Side-chain swaps in a minibinder against a FadR/GntR family regulator

The starting design was a helical minibinder of 79 residues that sat with its third and fourth helices against the target, a FadR/GntR family transcriptional regulator from Bacillaceae. All structures and binding effects described here were computed, and none was measured in an experiment.

Target sequence: MNEALYNDIVKTIENSILNGELKVGSKLMSERELATYYQVSRNVVREAIKILKEKGYVQVHVGKGAYVKKPETSVVADTLSRFVDKSLSGIRHILEVREVLEISIIQRASIYATQENIDRLKSVYEEMEQNRFFVDQYVQLDAKFHMELAKSVPNELFYILTKSFSDLSDQVVYLTKINPASIELAQKQHLEMIEAIQTRDEKRAVIVMKQHLNTVKEDIHLLENAGKQVNSTLE

Starting design: MTFIEEIKELLKEIPKKPAKELLKEFAEIINKYYGGSDDANVIFIKKFIEEVSKKDYEDEKLKQALKDRILGAAIWVNQ

Predicted complex (target, then binder):
């Protein structure tokens, strides 16, 4: 397959999506039509469509064609995962960046969150309370809480980055939530975050987020020390 | 037999028994080794057993929760 041929097609279609000529939800020309239009084989078009799908620009529906889609945060997380090893050291680096983001997010949310944003945070908090004994559901709701917090800030990049780093750290976060004391403390902190945002208390919001993130760091440290003993005990 | 040995054996029983029976066995093990303990993790595990016993949860959901609590006991409750 000539790599230069399908790369040119990929770039052309990418540019058409980015400049608005091909709108989200619109259908691309068929493989046959694209092959005719670009004067290439259908195999070259097929490779171009595959690359556009991998990059998150199109979604292929078998028997119906390829459609322009909205970018997904999973592409960002997948790309970043190549730079981060899955060791606890790599997870600490992820959490360090998350800390910078989360503190900035809650500070801005205390200023900009609408009542609708606050009501959504309360709703997620209540779901977390109902699921505090079910670690898998709790961890999913914890991620949702932090994503709703990011959505309370009028800059979509905070949400995109928060989602991506959450996806990268979810296994380690799961392990920290097997610690029952961690869930009890986290719920108190989540409620205090909501209260600080509702009262527009910027300093209180930042303090409780810092405490929350420090708890996560402490749990990671304890997991590292316990890791070898758990393997020998439970194997 | 130690606490760790008993919960390890309980883990092996998870696919073989209903979750409600396994919860009773877990409660017995916790009481045997840590009855009267005021350790926060022990208190949480007792609360877990009490609260999940009050409702009809799907068996597989309850088994996953139980597995997580047994692992948590192994990691966070002193031997």
């Amino acid at each position: 397959m000539n790599e230069a041929l399908y790369n040119d097609i990929v770039k052309t279609i990418e540019n058409s999506i980015l400049n608005g000529e091909l709108k989200v939800g619109s259908k691309l020309m068929s493989e046959r039509e694209l092959a005719t239009y670009y004067q290439v084989s259908r195999n070259v078009v097929r490779e171009a469509i595959k690359i556009l799908k991998e990059k998150g620009y199109v979604q292929v529906h078998v028997g119906k064609g390829a459609y322009v889609k909205k970018p997904e945060t999973s592409v960002v997380a997948d790309t970043l995962s190549r730079f981060v090893d899955k060791s606890l050291s790599g997870i600490r680096h992820i959490l360090e960046v998350r800390e910078v983001l989360e503190i900035s997010i809650i500070q801005r949310a205390s200023i900009y969150a609408t009542q609708e944003n606050i009501d959504r945070l309360k709703s997620v908090y209540e779901e977390m309370e109902q699921n505090r004994f079910f670690v898998d559901q709790y961890v999913q709701l914890d991620a949702k809480f932090h994503m709703e917090l990011a959505k309370s800030v009028p800059n979509e990049l905070f949400y995109i980055l928060t989602k991506s780093f959450s996806d990268l750290s979810d296994q380690v976060v799961y392990l920290t939530k097997i610690n029952p004391a961690s869930i009890e403390l986290a719920q108190k902190q989540h409620l205090e975050m909501i209260e600080a945002i509702q009262t527009r208390d910027e300093k209180r919001a930042v303090i409780v987020m810092k405490q929350h993130l420090n708890t996560v760091k402490e749990d990671i440290h304890l997991l590292e020390n316990a890791g070898k003993q758990v393997n020998s005990t439970l194997e | 037999m130690t606490f760790i040995e008993e919960i390890k054996e309980l883990l092996k029983e998870i696919p073989k028994k209903p979750a409600k029976e396994l919860l009773k066995e877990f409660a017995e093990i916790i009481n045997k080794y840590y009855g009267g303990s005021d350790d926060a993790n022990v208190i949480f595990i007792k609360k877990f057993i009490e609260e999940v016993s009050k409702k009809d949860y799907e068996d597989e959901k309850l088994k996953q929760a139980l597995k997580d609590r047994i692992l948590g006991a192994a990691i966070w409750v002193n031997q």

On the binder's third helix, Phe44, Lys47, Phe48 and Glu51 gathered around target Phe133, a loop residue. Binder Tyr57, Lys61 and Ala65 lay against its neighbor, Phe134. Along the fourth helix, binder Gln64 and Asp68 hydrogen-bonded to target Tyr174, while Leu71 and Trp76 rested on target Ile178. This design was the initial reference, the term used here for the best design so far, from which each variant was made and against which it was judged.

The sequence containing Ile4→Glu, Lys61→Arg and Ala74→Ser was predicted to bind about as tightly as the reference. Binder Arg61 stayed against target Phe134 and added a salt bridge to Asp136 and a hydrogen bond to Gln137. Meanwhile, binder positions 4 and 74 gave up their packing against target Thr233 and Leu234, respectively. The gains and losses may have cancelled, or each may have mattered little. The swaps were not kept.

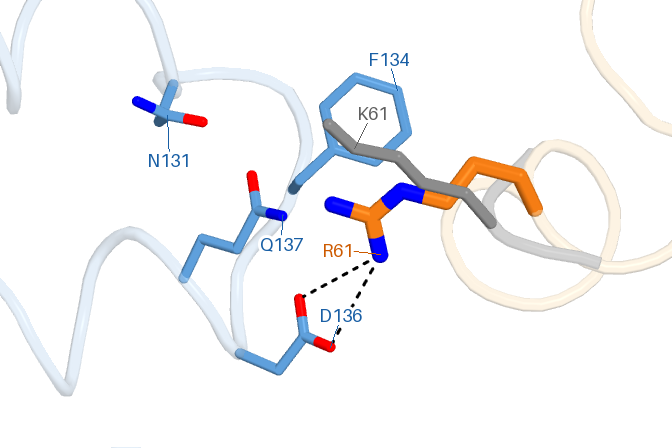
Binder Lys61→Arg is shown near target Phe134, Asp136 and Gln137, with the old side chain gray, the new one orange and target residues blue. Each close-up shows one of several predicted models, with close polar atoms joined by dashes; the text follows the consensus of the predictions, so the two can differ.

For the Trp76→Phe variant, modelled binding was stronger than that of the reference. The tryptophan on the binder's fourth helix had touched target Ile178, Asn179 and Leu223, and phenylalanine kept these partners while also reaching Leu222. Elsewhere, binder Arg69 gained a hydrogen bond to the backbone of target Lys177. The smaller aromatic ring probably fitted this largely nonpolar patch better. This variant became the reference.

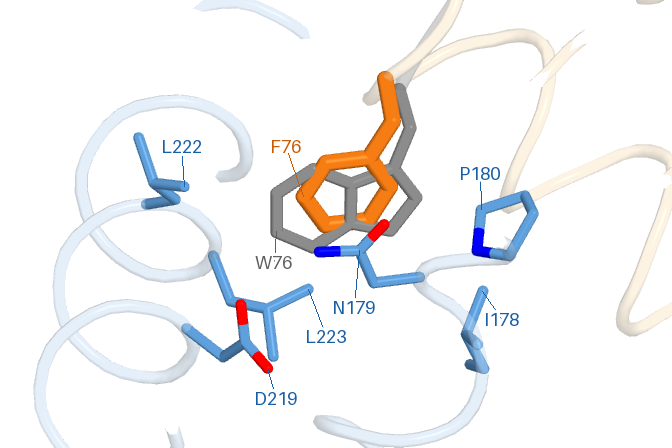
Binder Trp76→Phe is shown among target Ile178, Asn179, Leu222 and Leu223.

Together, Ile4→Glu, Arg69→His and Leu71→Val were an affinity-neutral change in the prediction. Binder position 69 traded its hydrogen bond to the backbone of target Lys177 for one to that of Phe133. Binder Val71 still met target Ile178, as leucine had, and Glu4 only grazed the target. Similar contacts seem to have replaced the old ones, and the reference stood.

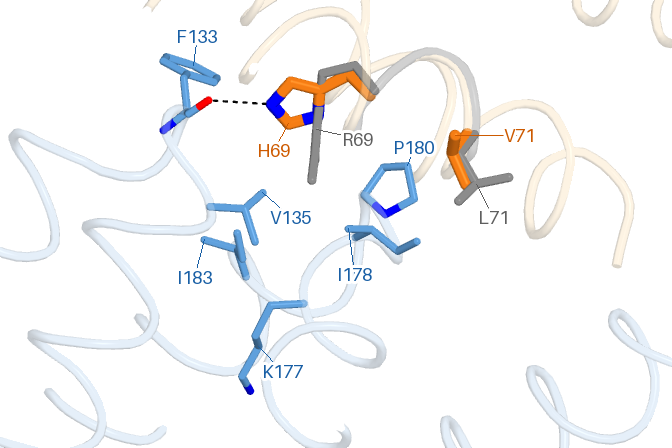
Binder Arg69→His and Leu71→Val are shown with target Phe133, Lys177 and Ile178.

The sequence carrying Ile49→Lys and Gln64→Lys was predicted to bind more tightly. Binder Lys64 preserved the glutamine's hydrogen bond to target Tyr174 and added a salt bridge to Asp136, which a neutral amide cannot form. Binder position 49 had no lasting contact before or after, so Lys64 is the likelier contributor, although it was not tested alone. The third helix also changed partners: binder Lys47 gained a salt bridge to target Glu184 and binder Ala40 settled against target Pro180 and Ala181, while binder Asn41 and Phe44 lost contacts in that area. Both swaps were carried forward.

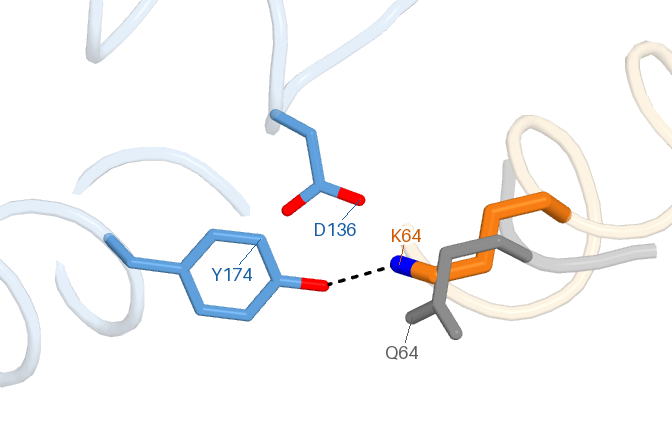
Binder Gln64→Lys is shown beside target Asp136 and Tyr174.

With Gly72→Leu and Gln79→Tyr, computed binding was far weaker than that of the reference. Binder Gly72 had only brushed target Ile178, and the terminal Gln79 had only brushed target Leu222. The variant could not be placed reliably on the target, so it offered no new contacts to read. Glycine has no side chain, and one possibility is that leucine demanded room where the fourth helix ran close to the target. Both swaps were dropped.

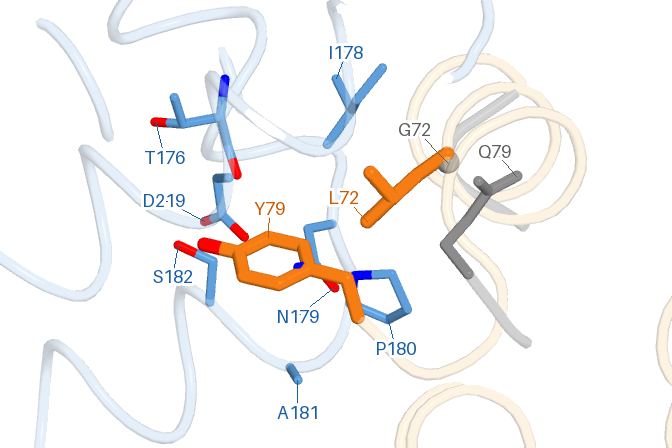
Binder Gly72→Leu and Gln79→Tyr are shown near target Ile178, Asn179, Pro180 and Asp219, with the variant laid onto the reference's pose.

The combination of Lys47→Gln, Ala65→Gly and Arg69→Ile greatly reduced predicted affinity. Binder Gln47 replaced an unfavorable closeness of positive charges with a hydrogen bond to target Arg132, but forfeited the salt bridge to Glu184. Binder Gly65 lacked the methyl group that had rested on target Phe134, and glycine also tends to destabilize helices. Binder Ile69 lost the arginine's hydrogen bonds to the backbone of target Lys177 and Ile178, along with its packing against Pro180. Any of these losses could have contributed, and the variant was discarded.

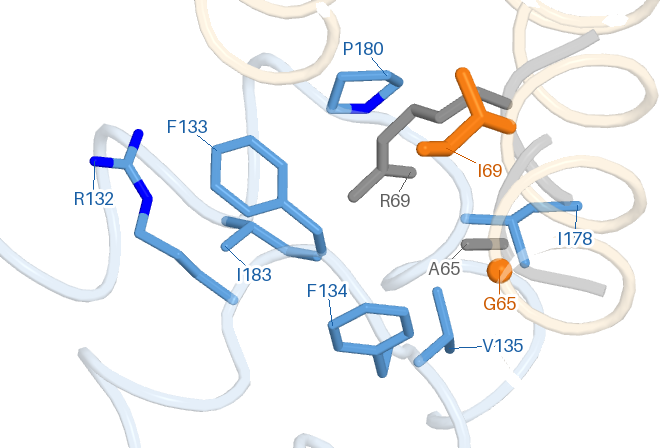
Binder Arg69→Ile and Ala65→Gly are shown with target Phe133, Phe134, Ile178 and Pro180.

The sequence containing Lys47→Tyr and Phe48→Leu was expected to bind more loosely. Both binder positions still touched target Phe133, but tyrosine could not maintain the salt bridge to target Glu184, and the bridge from binder Lys64 to target Asp136 also disappeared. Lost charge pairing, or the loss of a ring at position 48, may explain the decline. Neither swap was kept.

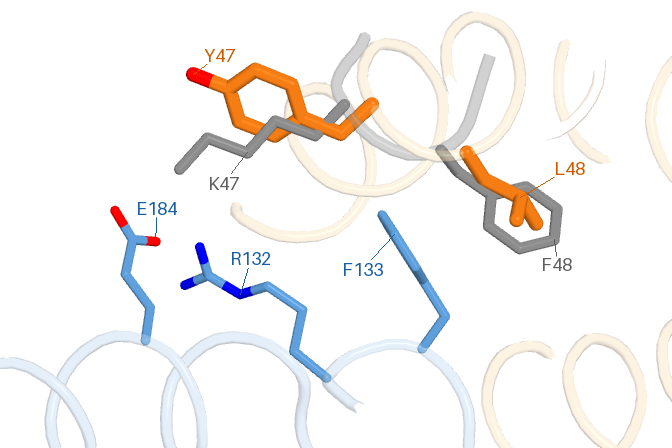
Binder Lys47→Tyr and Phe48→Leu are shown near target Arg132, Phe133 and Glu184.

For the variant with Glu51→Phe and Asp68→Glu, modelled binding was weaker than that of the reference. Binder Phe51 reached target Phe134 as well as Phe133. The longer acid at binder position 68 kept its hydrogen bond to target Tyr174, but left Ile178 and came close to the negatively charged Asp136. Binder Lys64 also lost its hydrogen bond to target Tyr174. Repulsion between the acids is a plausible cost, though Phe51 may have shared the blame. The reference was unchanged.

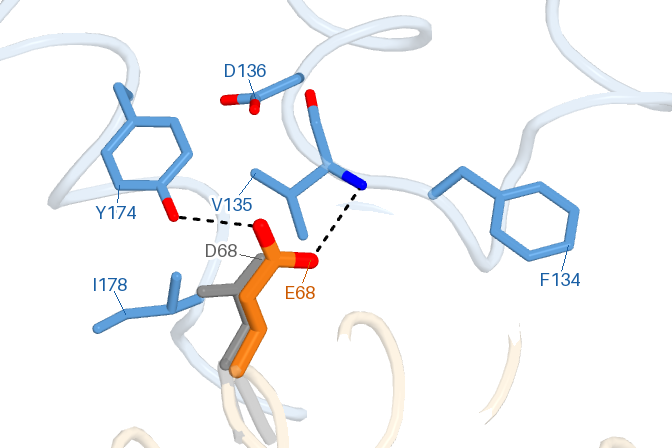
Binder Asp68→Glu is shown among target Val135, Asp136, Tyr174 and Ile178.

Pairing Phe44→Met with Phe76→Leu caused a large fall in predicted affinity. Binder Met44 lay against target Pro180, whereas phenylalanine had covered Phe133. Binder Leu76 merely skimmed target Asn179 and Pro180, abandoning Ile178, Leu222 and Leu223. Removing these rings probably loosened both contact helices, and the swaps were set aside.

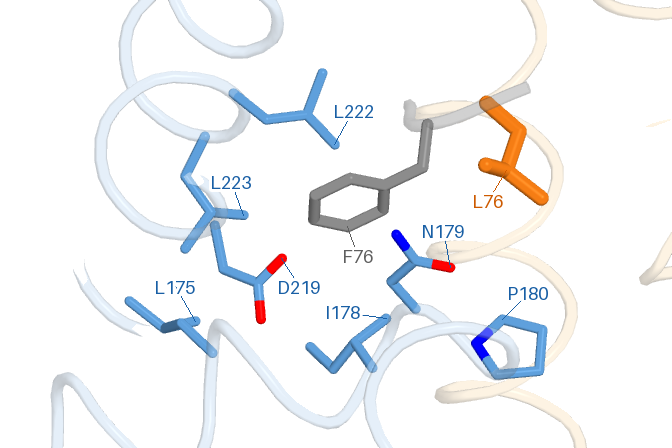
Binder Phe76→Leu is shown with target Ile178, Asn179, Pro180, Leu222 and Leu223.

The sequence containing Ala40→Pro bound with essentially unchanged tightness in the prediction. On the binder's third helix, proline touched target Pro180 and Ala181 just as alanine had. Proline often disrupts a helix, but here it appeared to be tolerated without adding anything. The reference kept alanine.

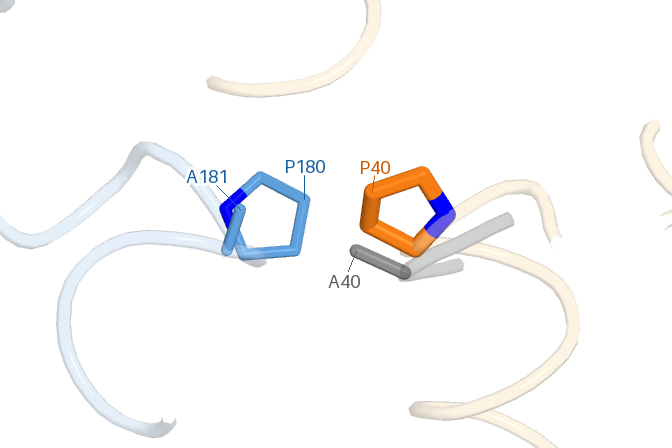
Binder Ala40→Pro is shown beside target Pro180 and Ala181.

With Glu51→Ile alone, computed binding was weaker than that of the reference. Both side chains lay against target Phe133, so the contacts do not explain the result. Glutamate may simply suit this helical position better than a nonpolar residue, which would also fit the earlier variant containing Phe51. Binder Glu51 stayed.

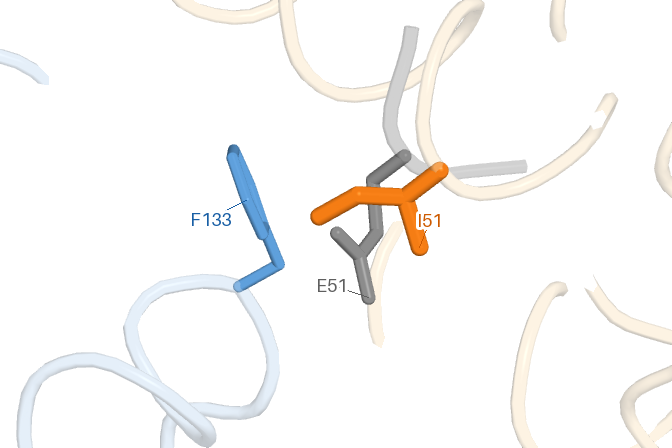
Binder Glu51→Ile is shown next to target Phe133.

Taken together, Ala40→Tyr, Phe48→Tyr and Asp68→Trp were predicted to reduce affinity sharply. Binder Tyr40 extended to target Glu184, and binder Tyr48 remained on target Phe133. Binder Trp68 left target Val135 and spread over Tyr174, Leu175 and Ile178. However, binder Lys47 lost its salt bridge to target Glu184, and binder Lys64 its hydrogen bond to target Tyr174. The added bulk may have displaced polar interactions worth more than the new packing. None of the swaps was retained.

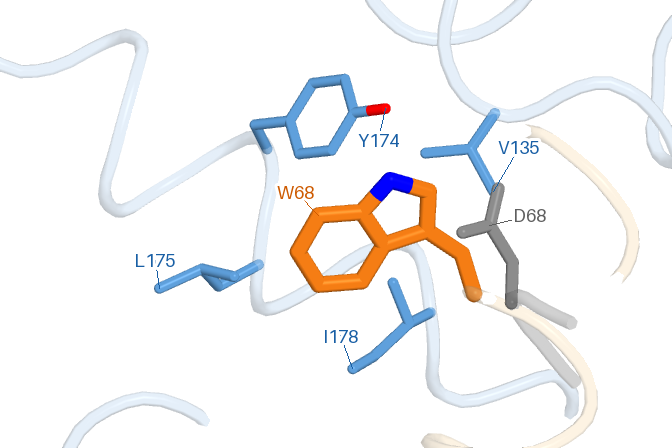
Binder Asp68→Trp is shown among target Val135, Tyr174, Leu175 and Ile178.

The sequence carrying only Gly72→Val was predicted to bind far more loosely and was rejected. Where the binder's glycine had lightly touched target Ile178, valine left no dependable bound arrangement. This isolated position 72 and echoed the earlier leucine variant, suggesting that the fourth helix needs clearance there. A residue with little contact can matter because of the space it leaves.

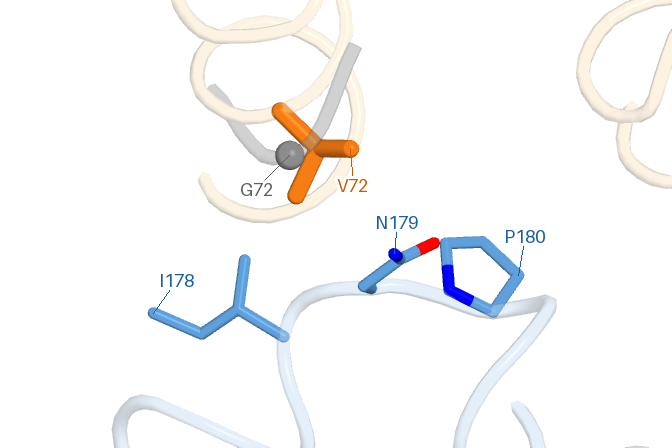
Binder Gly72→Val is shown near target Ile178, Asn179 and Pro180.

For the variant with Asn41→Trp, Arg69→Phe and Asn78→Glu, modelled binding was stronger than that of the reference. Binder Phe69 gave up the arginine's hydrogen bonds to the target backbone and nestled among target Phe133, Val135, Ile178, Pro180 and Ile183. A broad nonpolar ring may fill this hydrophobic site in a way that the more polar histidine and shorter isoleucine had not. Binder Trp41 rested on target Pro180, which asparagine had only grazed, while binder position 78 remained out of steady contact. Phe69 offers the clearest explanation, but its share was not isolated. All three swaps entered the reference.

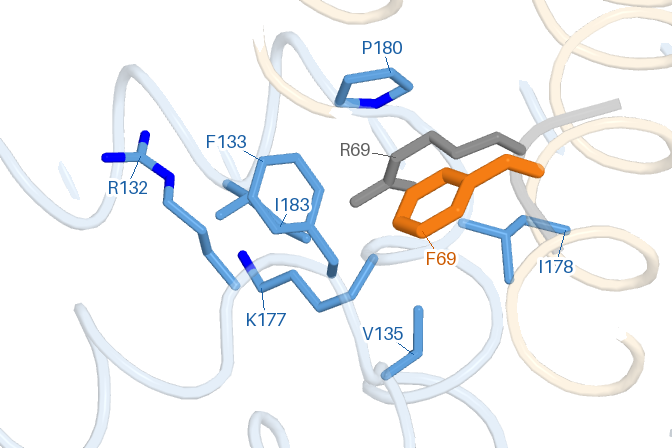
Binder Arg69→Phe is shown among target Phe133, Val135, Ile178, Pro180 and Ile183.

On this new reference, Ala40→Pro was neutral for predicted affinity. Binder Ala40 now only brushed target Ala181, and proline made no lasting contact, so there was apparently little to lose. Alanine was retained.

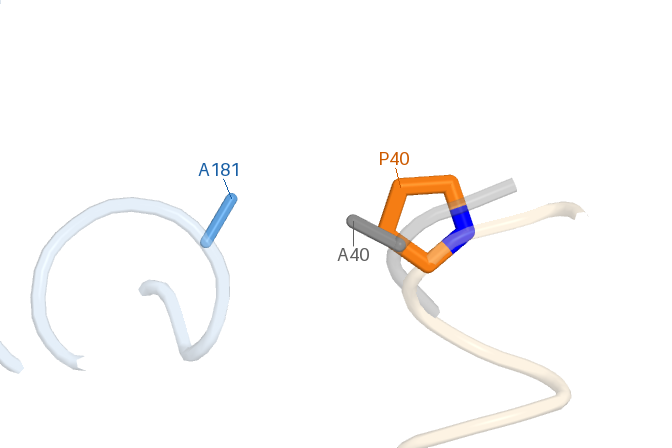
Binder Ala40→Pro is shown with target Ala181.

The sequence containing Phe48→Tyr and Phe76→Leu was expected to bind far more loosely and was not kept. Binder Tyr48 still lay on target Phe133, but binder Leu76 held only target Asn179, losing Ile178, Leu222 and Leu223. Both Leu76 variants had lost this packing, which suggests that leucine could not replace the ring. Neither tested it alone, however, and Tyr48 had also appeared in another much poorer variant.

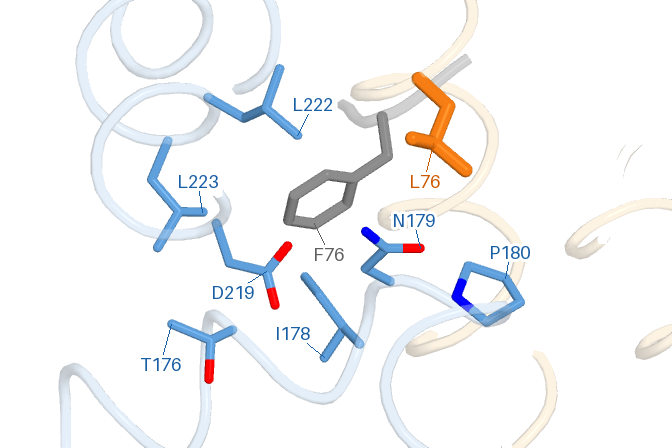
Binder Phe76→Leu is shown near target Ile178, Asn179, Leu222 and Leu223.

The best design overall carried Asn41→Trp, Ile49→Lys, Gln64→Lys, Arg69→Phe, Trp76→Phe and Asn78→Glu. Its predicted binding was far better than that of the starting design, and its interface was modelled with confidence.

Final design: MTFIEEIKELLKEIPKKPAKELLKEFAEIINKYYGGSDDAWVIFIKKFKEEVSKKDYEDEKLKKALKDFILGAAIFVEQ

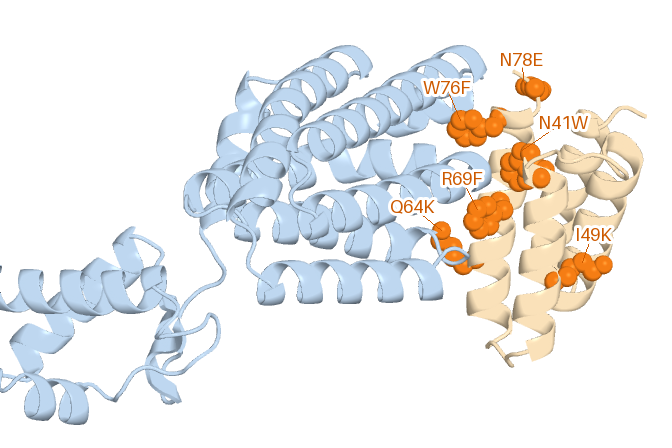
The whole final complex is shown with the target pale blue, the binder pale orange and the side chains that differ from the start as orange spheres.

For this target, the predictions favor aromatic side chains placed on its nonpolar patches. Phenylalanine at binder position 76, against target Ile178, Leu222 and Leu223, has the most direct support. Binder Phe69, between target Phe133 and Ile178, and binder Trp41, on target Pro180, were favored as part of a group. Binder Phe44 and Phe48 cover target Phe133, while binder Tyr57, Lys61 and Ala65 cover Phe134. Around this packing, the favored designs pair binder Lys47 with target Glu184, binder Lys64 with target Asp136 and Tyr174, and the short binder Asp68 with target Tyr174.

The predictions argue most directly against replacing binder Gly72 with a bulky residue or Glu51 with isoleucine. With less certainty, because the swaps came in combinations, they disfavor leucine at position 76, larger residues at 68, glycine at 65, and removal of the positive charge at 47 or the phenylalanines at 44 and 48.